Substitutions in a minibinder against a Pseudoalteromonas hydroxylase domain

The target is an aspartyl/asparaginyl/proline hydroxylase domain-containing protein from Pseudoalteromonas.

Target sequence: MDFPKFKEIFDNWRLISQELANLDAPVMEVNRVGKSHVEVYQDILSQVMSGKEYGWVKGWDDEKENNNWLQLALVIHDQKMEFLNGKLDKTMEMLGRLKGIKVCALVKMKSRTILHMHQHPEIDSENLLQLHLTLDAPETQNYNYLNVNGEFRQHKVGEPIIFNGANDHFALNESLGNRTILYMEFAKED

Starting binder sequence: MKIKNNEKISEEELEKLIKIVEKEYGKDSKEAKEAVKVMKDRFKKGNYPALYLFFQLLIFDKII

Co-folded model of the target and the binder:
């Protein structure tokens, strides 16, 4: 299946990677112990409204705290995040020309991390697909993989992976360095 | 911190955002009810940038 709407993003991944490399965003301070997801996001909201810079948010782990997974939302339901303070201007301009974005984010997986097997049934019910565009990974000994229904595909800088995450999937980084992707959930059709 | 946009949200837009949250979390769930309460409070106070940020964080709350 071809996705010509991503031509600009795929042709210009180096520009996106350059803005990522220059990104100086904090990791948000969160305390998830004994808190609902709503309470955590209200805490983050309160920090930003009091003047703290919006930045990377640590991922959730269903069974325990996962400090090896960071996410920075860029576009949600075709609405750009407002609190990026000009840090990713060219990336956000390109993303703004797209339609049908449910979620678009930068996702950083630290070295020696696994995101265990799971599914997103809403991908099928909402007629979506997922994109991983690798922006940064170790130049040598890059051991970053996505597995979908038992099939491994390597995260390689500049090479997109499009998949249906309603299927069983997991990801891992067995490298000594971090890996960052542009992640998207998008409508199959306009 | 600089807030980029202070555009007013209509009641119609608020209802659209609420429906999205309810779909994502389940309409009768504790999480959806809690989230909707926060969103309505921000709307009533006219704090639209805060409402949008909260909504966006909620929708992105997932394991990738």
């Amino acid at each position: 299946m071809d996705f010509p709407k991503f031509k600009e993003i795929f042709d210009n991944w180096r520009l996106i990677s350059q803005e990522l490399a220059n990104l100086d965003a904090p990791v948000m301070e969160v305390n998830r112990v004994g808190k609902s997801h709503v309470e955590v996001y209200q805490d983050i909201l309160s920090q930003v409204m009091s003047g703290k810079e919006y930045g990377w948010v640590k991922g959730w782990d269903d069974e325990k705290e996962n400090n090896n997974w960071l996410q920075l939302a860029l576009v949600i339901h075709d609405q750009k995040m407002e609190f990026l303070n000009g840090k990713l201007d060219k990336t956000m301009e390109m993303l703004g020309r797209l339609k049908g974005i449910k979620v678009c984010a930068l996702v950083k997986m630290k070295s020696r991390t696994i995101l265990h097997m799971h599914q997103h049934p809403e991908i099928d019910s909402e007629n979506l697909l997922q994109l991983h565009l690798t922006l940064d990974a170790p130049e040598t000994q890059n051991y970053n993989y996505l597995n979908v229904n038992g099939e491994f595909r390597q995260h390689k800088v500049g090479e997109p992976i499009i998949f249906n995450g309603a299927n069983d999937h997991f990801a891992l980084n067995e490298s000594l360095g971090n890996r960052t992707i542009l992640y998207m959930e998008f409508a199959k059709e306009d | 911190m600089k807030i980029k946009n202070n555009e007013k949200i209509s009641e119609e837009e608020l209802e659209k955002l609420i429906k999205i949250v309810e779909k994502e979390y389940g309409k009768d769930s504790k999480e959806a009810k809690e989230a909707v309460k926060v969103m309505k409070d921000r709307f009533k106070k006219g704090n639209y940038p805060a409402l949008y940020l909260f909504f966006q964080l909620l929708i992105f709350d997932k394991i990738i």

All structures and rankings below are computed predictions of binding, and none has been measured.

The first candidate, L53->K + Q56->M + L58->Q + I59->L, ranks far worse than the starting design, which remains the incumbent. All four substitutions lie in the binder's third helix, and the variant has no reliable bound arrangement. In the incumbent, L53 rests against target L45, V48 and F83, while Q56 and I59 meet target I76 and L58 meets target V38. A lysine charge on the hydrophobic patch around position 53 is a plausible cause, though not an isolated one.

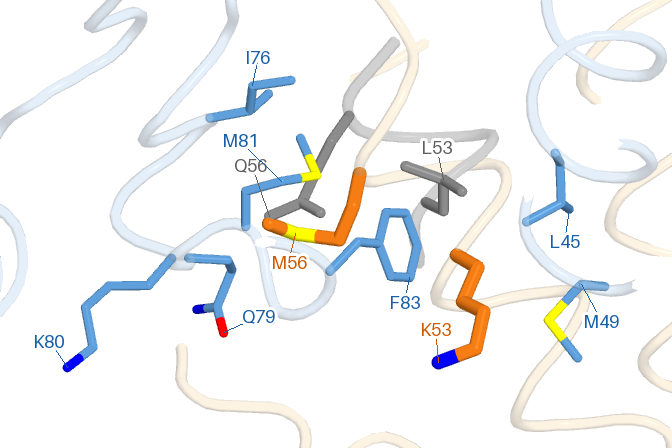
L53->K + Q56->M near target L45, I76, M81 and F83, with old side chains gray, new ones orange and target residues blue. These views use one predicted model apiece and draw its polar contacts as dashes; the text counts only contacts that most of the models share.

K2->Q + I3->L + V38->T + D61->Q ranks about level with the incumbent and is not kept. In the binder's opening loop, Q2 reaches target K80, and position 3 shifts from target F83 to Q79 and E82. In the second helix, the hydroxyl of T38 allows a hydrogen bond to target Q42. Binder D61, in the third helix, hydrogen-bonds to target H37, Y41 and W60, which glutamine only grazes. Either those bonds are dispensable or gains elsewhere offset their loss.

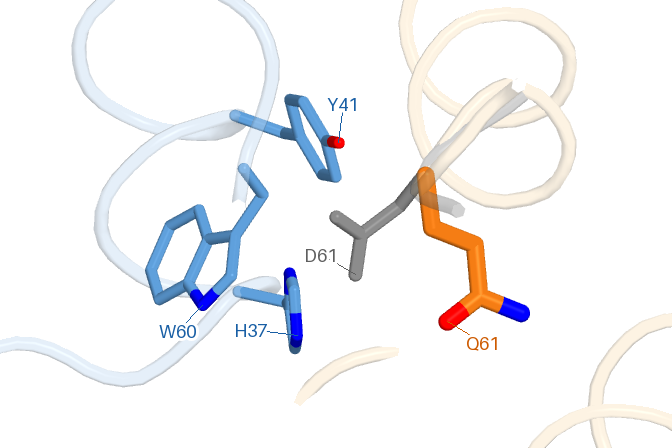
D61->Q beside target H37, Y41 and W60.

With E31->K + L57->Y + D61->G + I63->E, the candidate ranks far worse, and the model cannot place it with confidence. Binder E31 is peripheral, but L57 fits against target Y41, I44 and Y54, where tyrosine may be too large. Glycine removes the hydrogen-bonding side chain at 61 and tends to destabilize a helix, while E63 adds a charge to the binder's tail. Any of these could contribute.

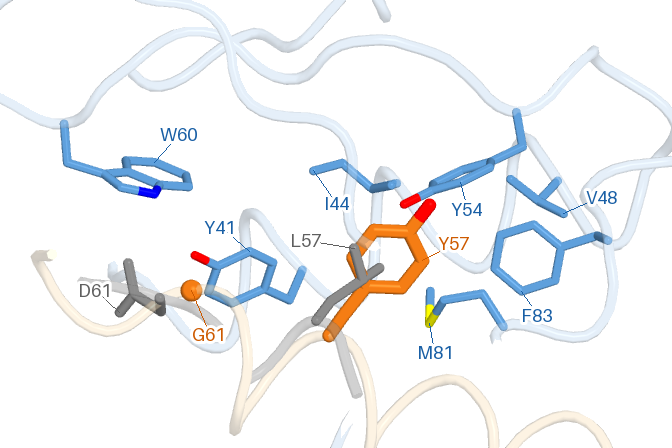
L57->Y + D61->G among target Y41, I44, Y54 and W60.

The candidate L53->D + L58->Q + D61->Q + I63->N ranks worse. Aspartate 53 still meets target L45 and F83 but no longer V48, and it puts a charge on a nonpolar surface. Binder Q58 keeps the contact with target V38, Q61 hydrogen-bonds only to target H37, and N63 loses the backbone bond to target H120. Since D61->Q also appears in a neutral candidate, suspicion falls more on the other substitutions, particularly the aspartate.

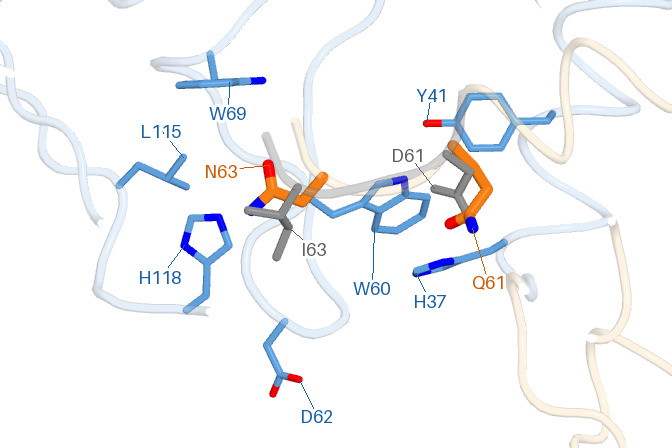
I63->N + D61->Q with target H37, Y41, W60, W69 and L115.

F60->W + D61->L ranks below the incumbent. Binder F60, late in the third helix, lies on target strand residues Q71, A73, V103 and A105, along with I76. The larger tryptophan leaves V103 and A105, reaches target Y54, V57 and L72, and hydrogen-bonds to Q71. Leucine 61 cannot make the aspartate's side-chain bonds, and the binder's tail loses a backbone bond to target H120. The new contacts apparently do not repay these losses.

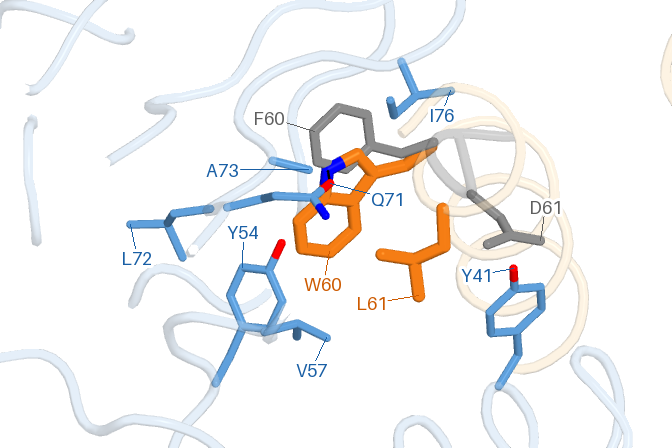
F60->W + D61->L near target Y41, Y54, V57, Q71 and A73.

N5->D + L17->M + P49->L + I59->L yields a candidate that ranks far worse, with no dependable binding geometry. In the incumbent, N5 touches target E82, so an aspartate could be repelled there. Binder L17, in the first helix, has no stable contact, P49 brushes target F83, and I59 lies against target I76. I59->L has now appeared in two steep declines, but never alone, and the contacts do not settle the cause.

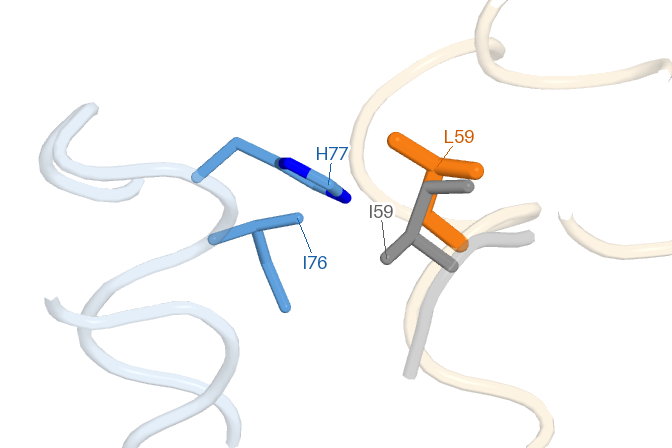
I59->L next to target I76 and H77.

A35->L + V38->F + L53->I + F60->H ranks far worse, leaving the starting design in place. No trustworthy complex emerges, so only the old contacts can guide interpretation. Binder A35 and V38 are small second-helix residues facing target V38 and Q42, and enlarging both may crowd that helix of the target. Isoleucine changes the branching at the hydrophobic position 53, and histidine makes the ring at 60 more polar.

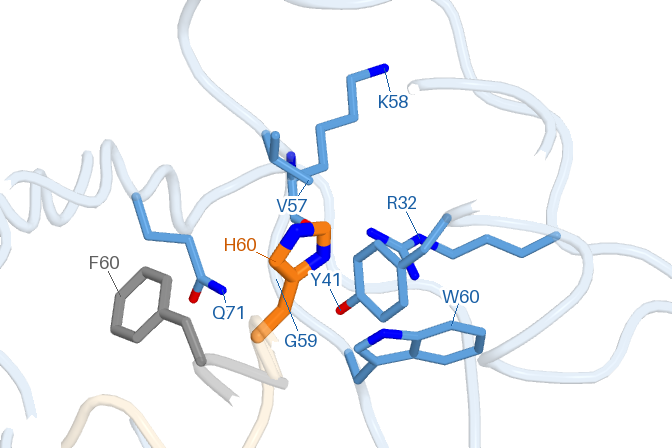
F60->H, overlaid on the earlier design's pose, with target Y41, V57, W60 and Q71.

The pair F60->Q + I64->H ranks far better and becomes the incumbent. Glutamine gives up the phenyl ring's contacts with target I76, V103 and A105. It instead hydrogen-bonds to target Y54 and Q71, with a backbone bond to Q71 as well. At the binder's C-terminus, H64 rests against target H120, whereas isoleucine lay on target W69 and Y183 and bonded through its backbone to H118 and H120. Binder I63 now reaches target Q71, and F55 reaches target I76. The smaller, polar residue at 60 may let this end of the binder settle more favorably, but the gain belongs to the pair.

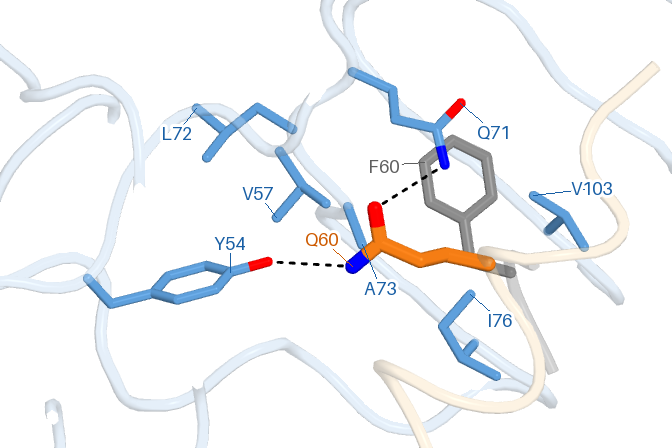
F60->Q among target Y54, V57, Q71, A73 and V103.

Against this new incumbent, E34->D + L53->H + F55->W + D61->E ranks far worse. The shorter acid at 34 loses a hydrogen bond to target S36. Histidine 53 keeps target L45 and F83 but drops V48, Y54 and M81, and binder F54 also leaves target L45. Binder W55 retains target I76 and H77, and E61 preserves the aspartate's hydrogen bonds. Poorer hydrophobic packing around 53 is the most evident explanation.

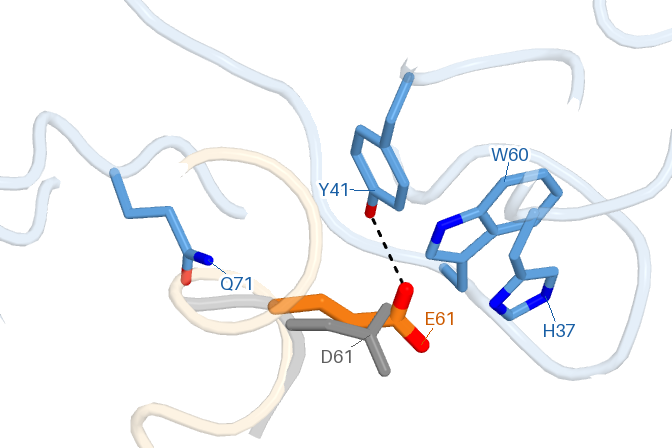
D61->E facing target H37, Y41, W60 and Q71.

The ranking is essentially unchanged by M1->H + E31->H + F54->Y + Q60->V, and the candidate is set aside. Binder H1 skims target E82, and H31 meets target S36 and V38. Tyrosine 54 preserves the ring's packing on target Y41, Q42 and L45 and adds a hydrogen bond to the backbone of target V38. Valine 60 loses the side-chain bonds but keeps the backbone bond to target Q71 and sits against A73 and I76. Unless the other substitutions compensate, position 60 need not be polar.

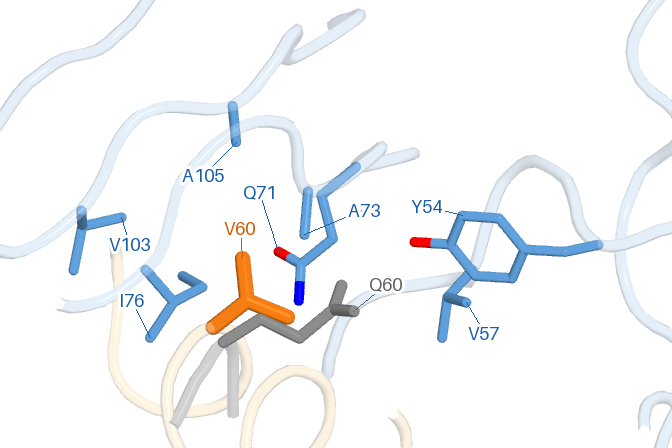
Q60->V with target Y54, Q71, A73 and I76.

E34->K + R42->K + Y52->R + L58->K ranks on a par with the incumbent, which stays. Lysine 34 loses the bond to target S36 but removes a like-charge pairing with target E39, effects that may cancel. Binder positions 42 and 52 make only glancing contact before and after, and K58 lies along target V38 and Y41. These rim positions seem to accept long, charged side chains, probably because the charges can remain in water.

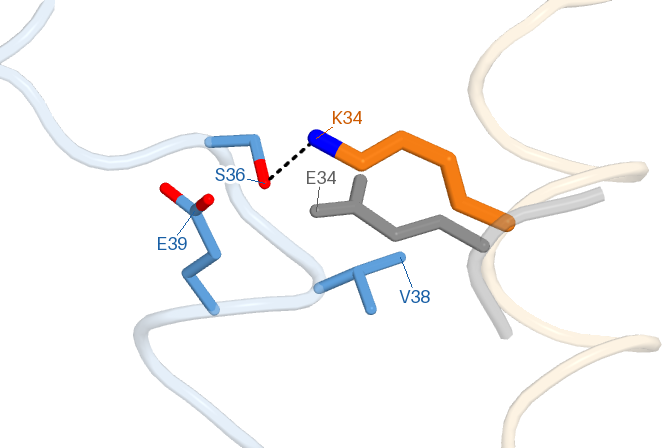
E34->K beside target S36, V38 and E39.

With Q60->F + H64->K, the candidate ranks far worse. The restored phenylalanine touches target Q71 and A73 but makes none of the glutamine's hydrogen bonds, including the backbone one. Lysine 64 only skirts target H118, H120, Y183 and E185, where histidine rested on H120. Both features of the earlier gain are removed together, so their shares remain unknown.

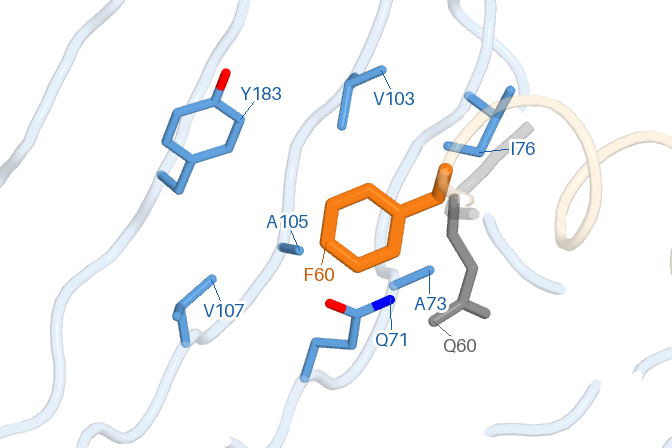
Q60->F near target Q71, A73, I76 and V103.

L53->M + Q60->G ranks far below the incumbent. Methionine keeps most of the leucine's partners, losing target M81. Glycine keeps the backbone bond to target Q71 but has no side chain to cover A73, and its flexibility may loosen the helix. Binder F54 and F55 also lose target L45 and I76, respectively. With H64 still present, the histidine is evidently not enough to sustain the ranking.

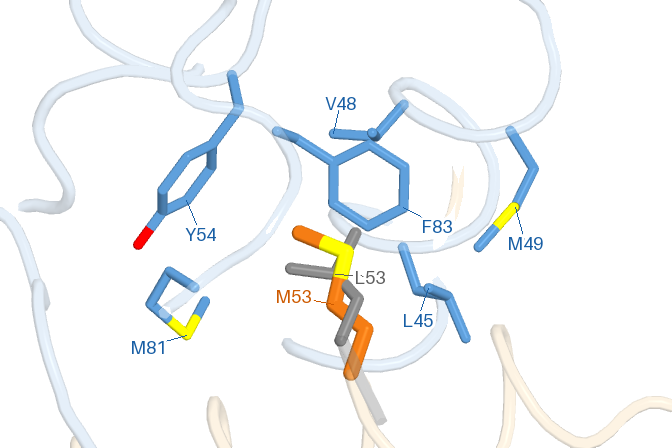
L53->M among target L45, V48, Y54, M81 and F83.

The candidate R42->L + P49->E + F55->W + Q56->M ranks better and takes over as the incumbent. Binder position 42 remains marginal, and E49 largely withdraws from target F83. The larger ring of W55 extends from target I76 and H77 to Q79. Methionine 56 trades hydrogen bonds to the backbone of target Q79 and K80 for packing across I76, Q79, K80 and M81. Binder Q60 loses its bond to target Y54 but keeps those to Q71. Fuller coverage of this target loop plausibly explains the gain, although no substitution is isolated. F55->W and Q56->M each appeared earlier in a much poorer candidate, both times alongside a polar replacement for L53.

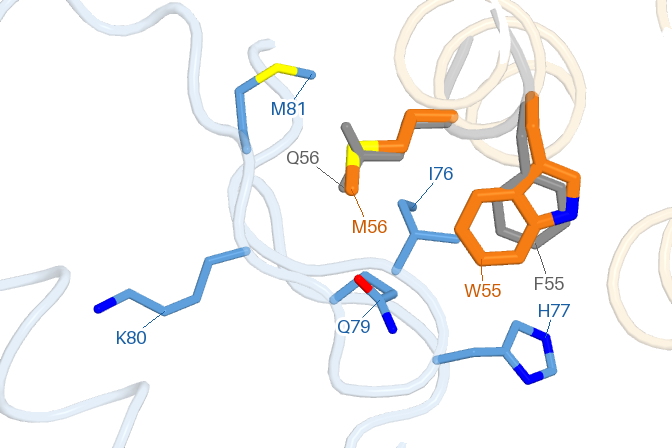
Q56->M + F55->W against target I76, H77, Q79, K80 and M81.

I20->Y + I63->L makes no appreciable difference to the ranking and is not carried forward. Tyrosine 20, in the first helix, meets target H77 just as isoleucine does, and L63 keeps target Q71, V103 and Y183. Binder Q60 regains its bond to target Y54 without evident benefit. Both positions appear to tolerate some variation in shape.

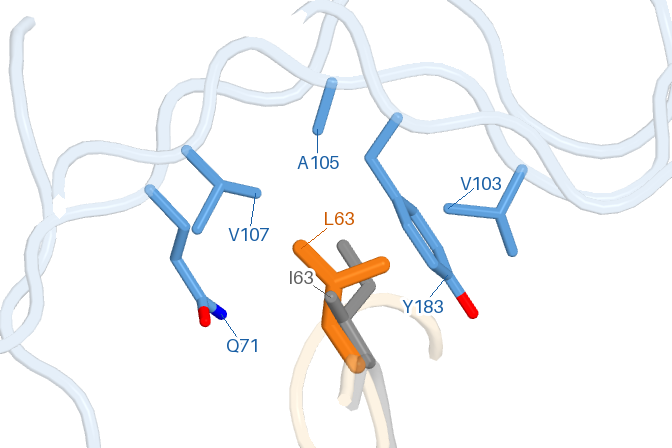
I63->L with target Q71, V103, A105 and Y183.

Q60->F + H64->I, which restores both starting residues, ranks far worse. Phenylalanine recovers target I76, V103 and A105 but forfeits the hydrogen bonds to Q71. Isoleucine 64 lies against target Y183 rather than H118 and H120, and binder I63 loses target Q71. The advantage of Q60 with H64 thus holds in a second background, despite the broader packing that phenylalanine offers.

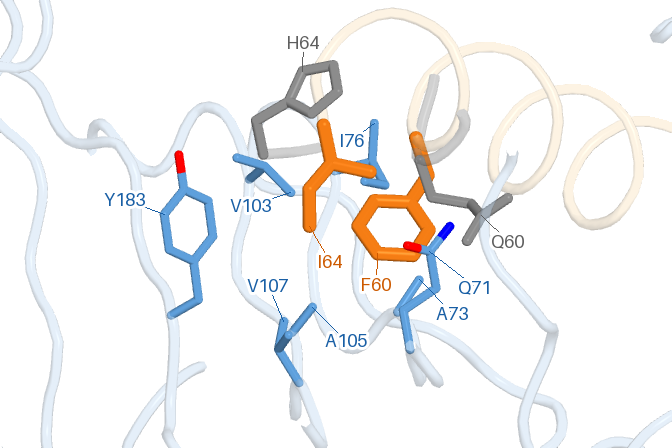
Q60->F + H64->I near target Q71, A73, V103, A105 and Y183.

K37->E + A50->V + Q60->L + H64->I ranks worse, so the incumbent stands. Binder position 37 has no persistent contact with either charge, and V50 adds target F83 to L45 and M49. Leucine 60 touches target Q71 and A73 without hydrogen bonding, and I64 lies on target W69, away from the histidines. The decline is milder than with phenylalanine, which could reflect the smaller residue at 60 or the added packing at 50.

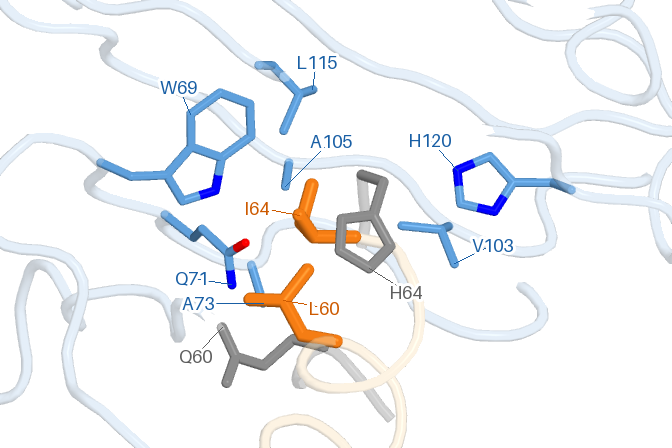
Q60->L + H64->I with target W69, Q71, A73 and H120.

The best design overall carries R42->L + P49->E + F55->W + Q56->M + F60->Q + I64->H. It ranks far better than the starting design, and its predicted interface is confident.

Final binder sequence: MKIKNNEKISEEELEKLIKIVEKEYGKDSKEAKEAVKVMKDLFKKGNYEALYLFWMLLIQDKIH

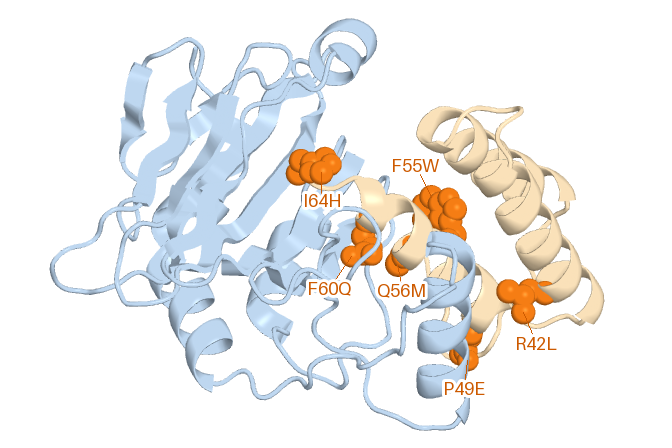
The final complex, with the target pale blue, the binder pale orange and the side chains that differ from the start as orange spheres.

The predictions favor a binder whose third helix lays hydrophobic side chains along the target's helix from Y41 to M49. Leucine at binder position 53 appears central: every candidate replacing it ranks worse, although each also carries other substitutions. It is supported by a small nonpolar residue at 50, an aromatic ring at 54 and leucine at 57. Tryptophan 55 and methionine 56, with isoleucine 59 beside them, are the favored cover for the target from I76 to M81.

Toward the C-terminus, the predictions prefer glutamine 60, bonded to target Q71, paired with histidine 64 against target H118 and H120. Valine at 60 seems tolerable, whereas candidates with aromatic rings or glycine there fare poorly. Aspartate 61 suits target H37, Y41 and W60, though its bonds may not be essential, and isoleucine or leucine serves at 63. Charge appears acceptable at rim positions 34, 42, 52 and 58. The changes to avoid, on this computed evidence, are polar residues at 53, glycine in the third helix and, more tentatively, extra bulk at 35, 38 or 57.